The target is a DUF3019 domain-containing protein from Marinagarivorans, with this sequence: MLSSYSYCDNTTVTLTIKPKVCVLSSAEELCQDELQISWHSNNTRNLCLYQKNEPVPLACWEKASEGSHNMALNTSTSLNFLLRESARNELLASETFEVIHDHKQYRRARRNAWAFF

The starting design is a helical minibinder of 93 residues: SMSKEEIRRELRRLMREFMRKADEYEKKVKDEKLKKDFDEFMVLFDAKLEADDKESVSPRMYRKMEKFGEMKSLRELYELAKKIIELKRKLEQ

Structure prediction before any mutation:
């Protein structure tokens, strides 16, 4: 119990992807993007970057506090990226490249954000 | 040049005008293709408004927004959206 919060610096891993969002006219379109993936930690780490459900990592770093990876995407569906610690495969951070093609569903989910005006 | 207070006030004014005009457009449009275009335009605008910076949004979305600006039916809304995004970026500098 007490050991779970003894490493406050371990909770400061940041994973950033750019772009983060692609809006399609239909599910038959593809997002064709150059994706920039980067991470930063206050402490040195041994970690790997994964695409969810893919066993081979996109990139790994040893004794690093930051890193980057660029890739071309060609997708019609959202993709999940995971940053995992090497020794125990612990999930440190995750991000999603969001693909939106159900416009009415998206607008319904965002309705309250527009009500403040 | 405008102060940050003046920018905030203008943003609120433009957003209210945009919302009013968007509501009117949505109620009047009967053509299904135009309804789909309007829905997509609104999603694109919301995504750009929510973005932390220009690079958070796919470059293809910028080209799509430009195409909507060429449509007579959406041009007024497009011009308002463009102003709103410009002011939001200024406020964040």
């Amino acid at each position: 119990m007490l050991s779970s919060y003894s490493y406050c610096d371990n909770t400061t891993v940041t994973l950033t992807i750019k772009p983060k969002v692609c809006v399609l006219s239909s599910a038959e379109e593809l997002c064709q993007d150059e994706l920039q993936i980067s991470w930063h930690s206050n402490n040195t780490r041994n970690l790997c970057l994964y695409q969810k459900n893919e066993p081979v990592p996109l990139a790994c770093w040893e004794k690093a506090s930051e890193g980057s990876h660029n890739m071309a995407l060609n997708t019609s569906t959202s993709l999940n990226f995971l940053l995992r610690e090497s020794a125990r495969n612990e999930l440190l951070a995750s991000e999603t490249f969001e693909v939106i093609h159900d416009h009415k569903q998206y607008r319904r989910a965002r309705r309250n954000a527009w009500a403040f005006f | 040049s405008m102060s940050k207070e003046e920018i905030r006030r203008e943003l609120r004014r433009l957003m209210r005008e945009f919302m009013r005009k968007a509501d009117e457009y949505e109620k009047k449009v009967k053509d299904e293709k135009l309804k789909k275009d309007f829905d997509e335009f609104m999603v694109l605008f919301d995504a750009k408004l929510e973005a932390d910076d220009k690079e958070s949004v796919s470059p293809r979305m910028y080209r799509k927004m430009e195409k909507f600006g060429e449509m007579k039916s959406l041009r007024e809304l497009y011009e308002l959206a463009k102003k709103i995004i410009e002011l939001k970026r200024k406020l964040e500098q």

The site has two parts. One is built from target strands and loops, where Val21, Cys22 and Val23 form a hydrophobic ridge, with Lys18, Ser25, Glu29 and Asp33 nearby. The other is a helical, largely basic stretch carrying His103, Lys104, Tyr106, Arg107, Arg110 and Trp114, followed by Phe117 at the chain's end.

The binder's first helix covers target Trp114 and Phe117, and its second reaches across both parts of the site. The following loop and third helix run along the strand region. All structures and binding effects described here come from prediction, and none has been measured.

## Variant 1: Glu40 to Thr, Val43 to Ala, Glu50 to Met

With these three mutations in the second helix, the modelled interaction gets much weaker than in the starting design. Binder Val43 sits among target Val23, Ile100, His103, Tyr106 and Arg107, whereas Ala reaches only His103. Thr40 trades the glutamate's hydrogen bond to target Ser25 for one to His103. Met50 still lies against target Arg110 but cannot form a salt bridge. Emptying the space around position 43 is a plausible cost, though the three effects cannot be separated.

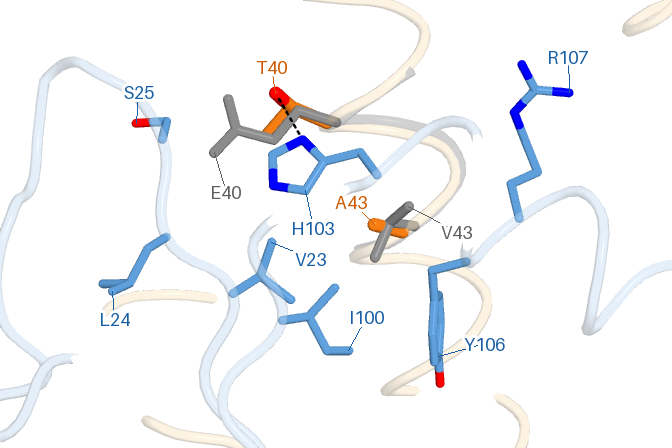
Binder Val43 to Ala and Glu40 to Thr near target Val23, Ser25, His103 and Tyr106, with old side chains gray, new ones orange and target residues blue. Here and below, any dashes link polar atoms that lie close in one sampled model; the text goes by what most predictions agree on, which may be fewer bonds.

## Variant 2: Glu50 to Thr

On its own, Glu50 to Thr is predicted to strengthen binding. This is surprising, because the salt bridge to target Arg110 disappears and threonine only grazes that residue. Elsewhere, binder Met42 and Leu49 gain contact with target Trp114. Binder Asp46 already pairs with Arg110, so a second acid beside it may offer little while being costly to strip of water. This variant becomes the current lead.

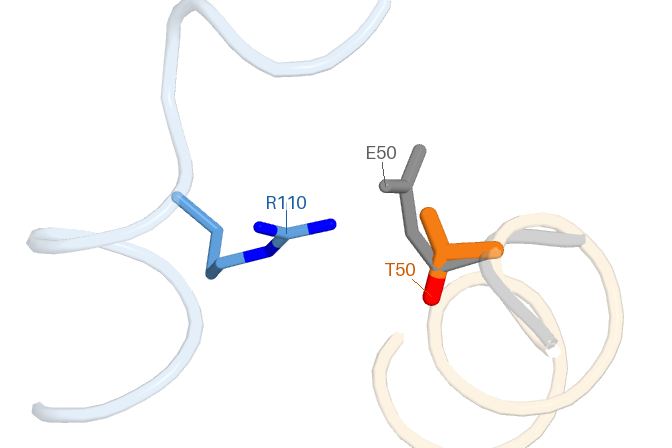
Binder Glu50 to Thr beside target Arg110.

## Variant 3: Val57 to Gln

Changing Val57 to Gln in the binder's loop is expected to hurt badly. Valine makes only glancing contact with target Pro19 and Val21, and glutamine keeps just the former. The neighbors suffer, however: binder Ser56 loses its backbone hydrogen bond to target Val21, and binder Met61 leaves target Cys22. A branched, hydrophobic residue here may hold the loop in the shape needed to pair with the strand.

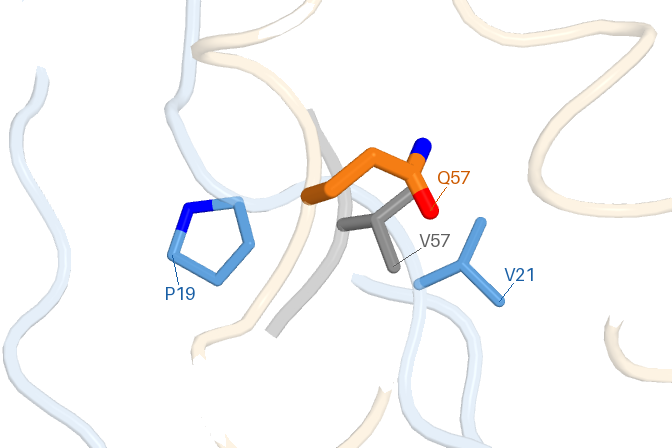
Binder Val57 to Gln near target Pro19 and Val21.

## Variant 4: Glu40 to His

The Glu40 to His variant underperforms the current lead in silico by a wide margin. Histidine still rests against target Ser25 and His103, but the hydrogen bond to Ser25 is gone, as is the negative charge. Either loss could matter, and simply occupying the space appears insufficient.

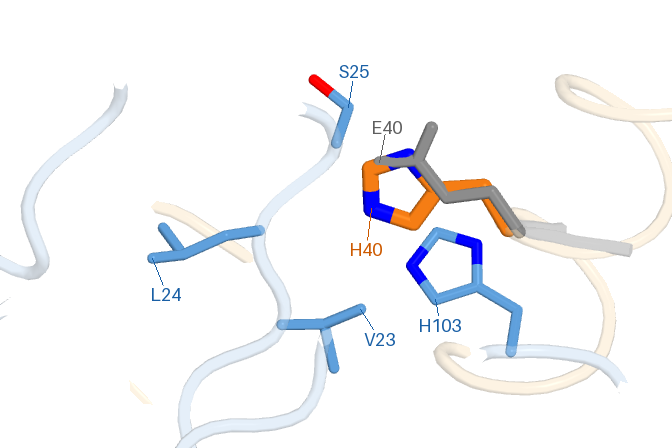
Binder Glu40 to His near target Ser25 and His103.

## Variant 5: Ala47 to Val

Ala47 to Val, in the second helix, is predicted to be helpful. Both side chains touch target Val21, so the mutation brings no new partner. Valine's two extra methyl groups probably fill the space against this hydrophobic strand more completely and exclude more water. The current lead now carries Thr50 and Val47.

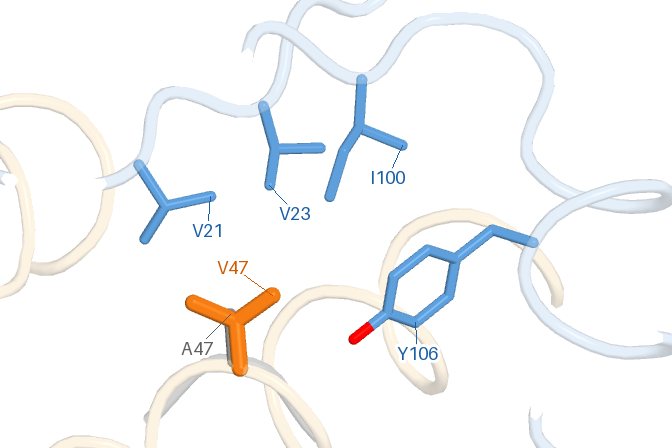
Binder Ala47 to Val near target Val21, Val23, Ile100 and Tyr106.

## Variant 6: Glu55 to Asp, Ser56 to Pro, Arg60 to Leu

Together, these mutations in the loop and third helix are predicted to weaken binding. The shorter Asp55 no longer lies against target Lys18, and binder Asp53 loses its salt bridge to that lysine. Leu60 gives up the arginine's salt bridge to target Glu29. Pro56 preserves the backbone hydrogen bonds to target Lys20 and Val21. The lost charge pairs are likely suspects, but no single mutation can be blamed.

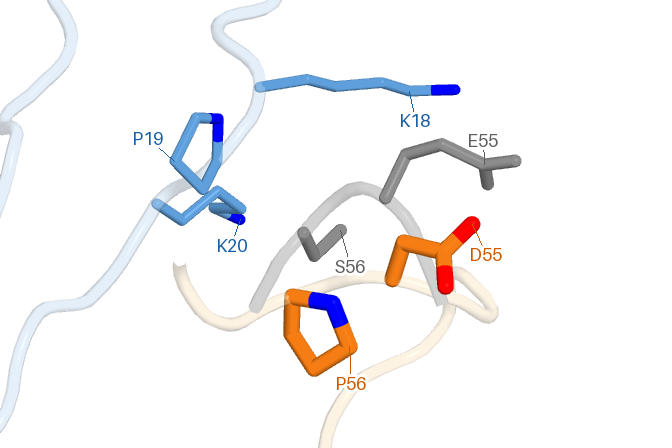
Binder Ser56 to Pro and Glu55 to Asp alongside target Lys18, Pro19 and Lys20.

## Variant 7: Thr50 to Gln

Thr50 to Gln leaves the modelled interaction essentially unchanged. Glutamine reaches farther than threonine and hydrogen-bonds to target Tyr106 and Arg110, while binder Met42 loses contact with target Trp114. New hydrogen bonds need not pay, since they often replace bonds to water. Because glutamine is about the size of the original glutamate, the earlier gain here may owe more to removing charge than to shortening the side chain. The current lead keeps Thr50.

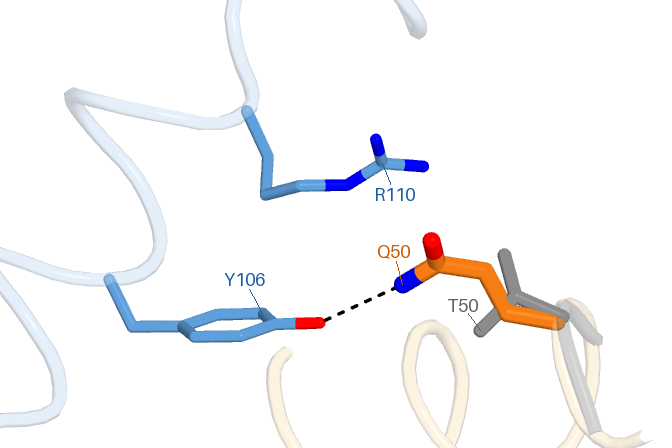
Binder Thr50 to Gln beside target Tyr106 and Arg110.

## Variant 8: Arg12 to Gln, Glu40 to Tyr, Val47 to Gly

This combination is predicted to be very harmful. In the first helix, Gln12 only brushes target Phe117, which the arginine rests against. Tyr40 spreads over target Val23, Leu24, Ser25 and His103 but lacks the glutamate's charge and its hydrogen bond to Ser25. Gly47 loses contact with target Val21, and glycine also tends to destabilize helices. The changes at 40 and 47 both run against earlier lessons, although their shares of the loss are unknown.

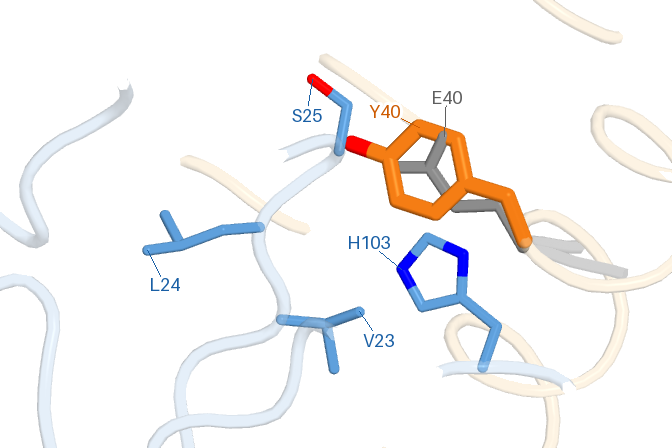
Binder Glu40 to Tyr near target Val23, Leu24, Ser25 and His103.

## Variant 9: Glu40 to Gln

The modelled interaction gets far weaker with Glu40 to Gln. This comparison is informative because glutamine has nearly the same shape, keeps the hydrogen bond to target Ser25 and still touches His103. What it lacks is negative charge, as does every other replacement tried here. Glu40 shows no salt bridge, so its value may lie in longer-range attraction to the basic target helix, or in the stronger hydrogen bond that a carboxylate can accept.

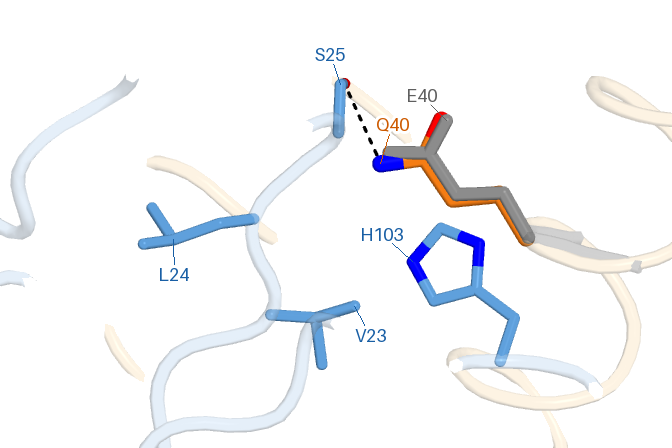
Binder Glu40 to Gln near target Ser25 and His103.

## Variant 10: Arg60 to Tyr

Replacing Arg60 with Tyr in the third helix is expected to hurt. Tyrosine lies against target Glu29 and hydrogen-bonds to it, but this neutral contact replaces a salt bridge. Leucine in variant 6 loses the same pairing, which supports the inference that this acidic corner of the target prefers a positive partner at position 60.

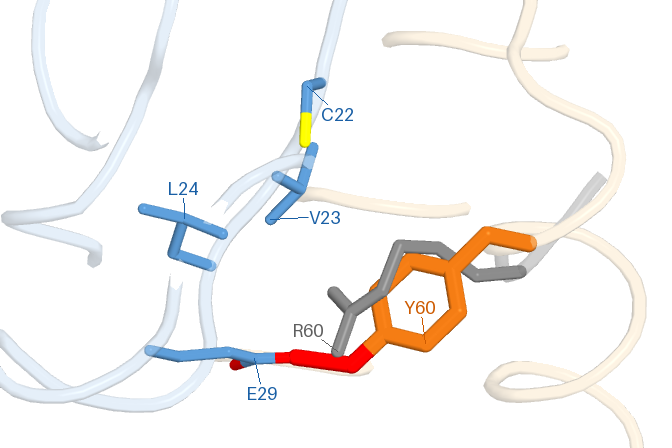
Binder Arg60 to Tyr near target Cys22, Val23, Leu24 and Glu29.

## Variant 11: Val43 to Tyr

Val43 to Tyr is predicted to weaken binding severely. The variant cannot be placed on the target with confidence, so its contacts are unknown. Valine is enclosed by target Val23, Ile100, His103, Tyr106 and Arg107, where the two parts of the site meet, and an aromatic ring probably does not fit. Alanine in variant 1 may err the other way, although that mutation is not tested alone.

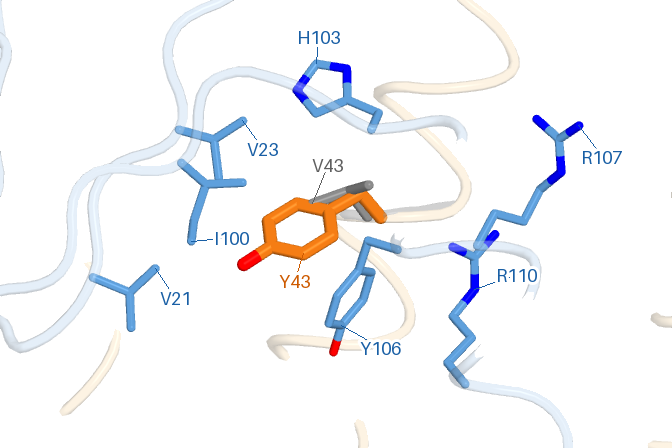
Binder Val43 to Tyr among target Val23, Ile100, His103, Tyr106 and Arg107.

## Variant 12: Asp46 to Gln

With Asp46 changed to Gln, the design underperforms in silico. This second-helix aspartate forms a salt bridge with target Arg110 and hydrogen bonds with Tyr106 and Trp114. Glutamine touches the same residues but exchanges that network for a hydrogen bond to the Arg110 backbone. Binder Phe18 also loses contact with Trp114. A short, charged side chain seems better suited to serving these partners at once.

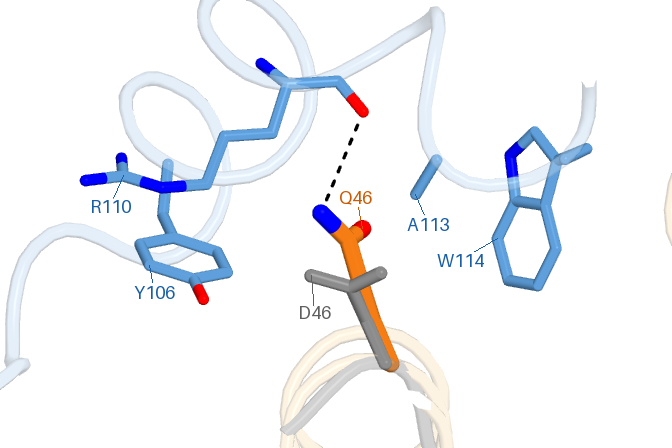
Binder Asp46 to Gln near target Tyr106, Arg110 and Trp114.

## Variant 13: Lys64 to Glu

The charge reversal Lys64 to Glu is predicted to be harmless, with no clear gain. In the third helix, lysine forms a salt bridge with target Glu29 and hydrogen bonds with Ser25 and the Val23 backbone. Glutamate loses them all and merely skims Ser25. New contacts from binder Val47 to target Val23 and binder Val57 to target Val21 may compensate, but the contacts do not fully explain this tolerance. The current lead retains Lys64.

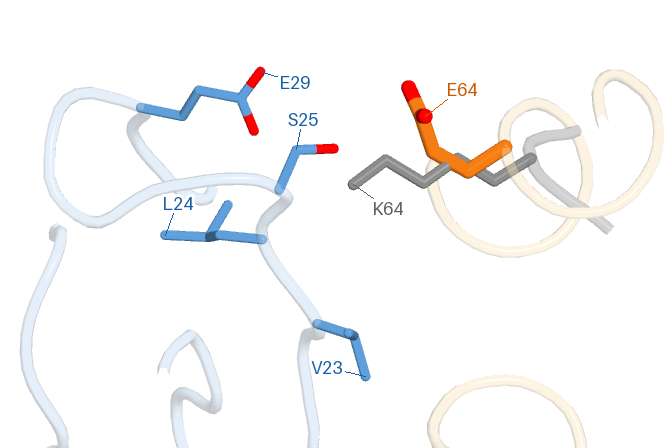
Binder Lys64 to Glu near target Val23, Ser25 and Glu29.

## Variant 14: Ser58 to Leu

A large loss of predicted binding follows from Ser58 to Leu, and no reliable model of the complex emerges. This loop serine pairs with target Val21 through its backbone and also hydrogen-bonds to Asp33. Leucine has no hydroxyl to offer the aspartate, and its bulk may push the loop away from the strand.

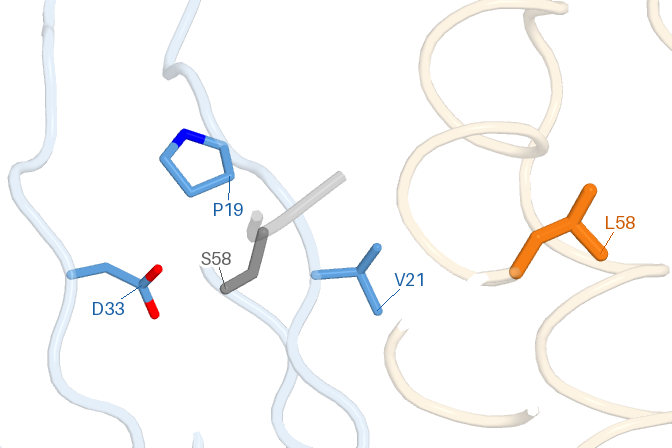
Binder Ser58 to Leu, laid onto the earlier design's pose, near target Pro19, Val21 and Asp33.

## Variant 15: Arg12 to Gln

By itself, Arg12 to Gln makes no appreciable difference in silico. Glutamine gives up the arginine's contact with target Phe117, so that peripheral contact appears dispensable. This also suggests that the loss in variant 8 comes from position 40, position 47 or both. The current lead stays as it is.

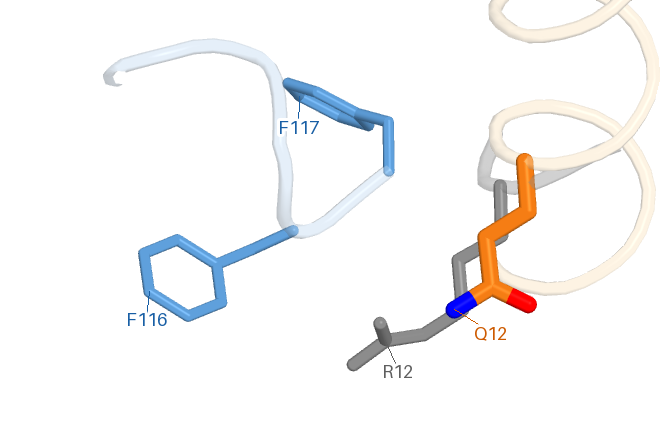
Binder Arg12 to Gln near target Phe116 and Phe117.

## Variant 16: Lys48 to Ile, Arg63 to Glu, Glu92 to Asn

These mutations, in the second, third and fourth helices respectively, are together expected to help. None of the positions holds a lasting contact with the target, before or after. Elsewhere, binder Val47 gains target Val23, Val57 settles against target Val21, and Ser58 reaches target Pro19. The benefit may be indirect, through the binder's own packing or a lower net charge facing the basic helix, but it cannot be assigned to one mutation. All three are carried forward.

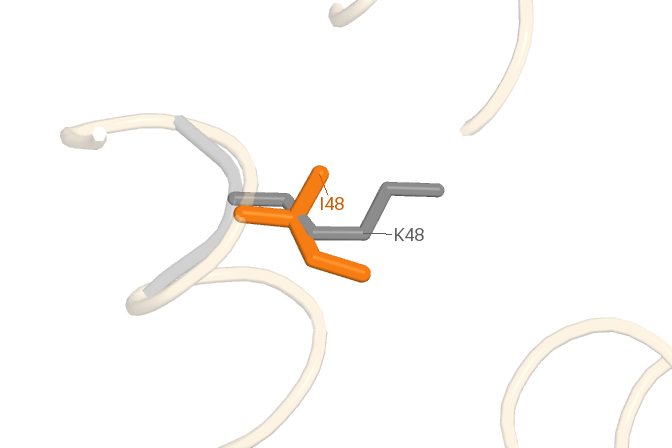
Binder Lys48 to Ile, with no target residue close enough to be drawn.

## The final design and what the target favors

Variant 16 is the best design overall and far outperforms the starting design in silico, with a confidently predicted interface. It combines Ala47 to Val, Lys48 to Ile, Glu50 to Thr, Arg63 to Glu and Glu92 to Asn.

Its sequence is: SMSKEEIRRELRRLMREFMRKADEYEKKVKDEKLKKDFDEFMVLFDVILTADDKESVSPRMYEKMEKFGEMKSLRELYELAKKIIELKRKLNQ

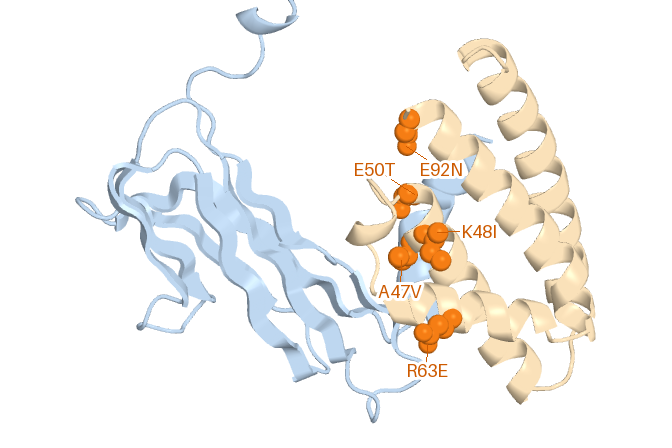
The final complex, with the target pale blue, the binder pale orange and side chains that differ from the start shown as orange spheres.

The predictions favor compact hydrophobic side chains at binder positions 43 and 47, against target Val21 and Val23. Valine suits both, and a large ring at 43 is best avoided. The loop's backbone should stay paired with target Lys20 and Val21, supported by Val57 and a small, polar Ser58 that meets target Asp33. Binder Met15, Phe18, Met19 and Phe45 cover target Trp114, though no variant tests them.

Charge is favored at specific places: Glu40 near target Ser25 and His103, Asp46 against target Arg110, and Arg60 against target Glu29. Neutral replacements at these positions are predicted to weaken binding, even when they still form a hydrogen bond. Other salt bridges appear dispensable, since position 50 does better in the models with neutral Thr or Gln, and position 64 tolerates a charge reversal.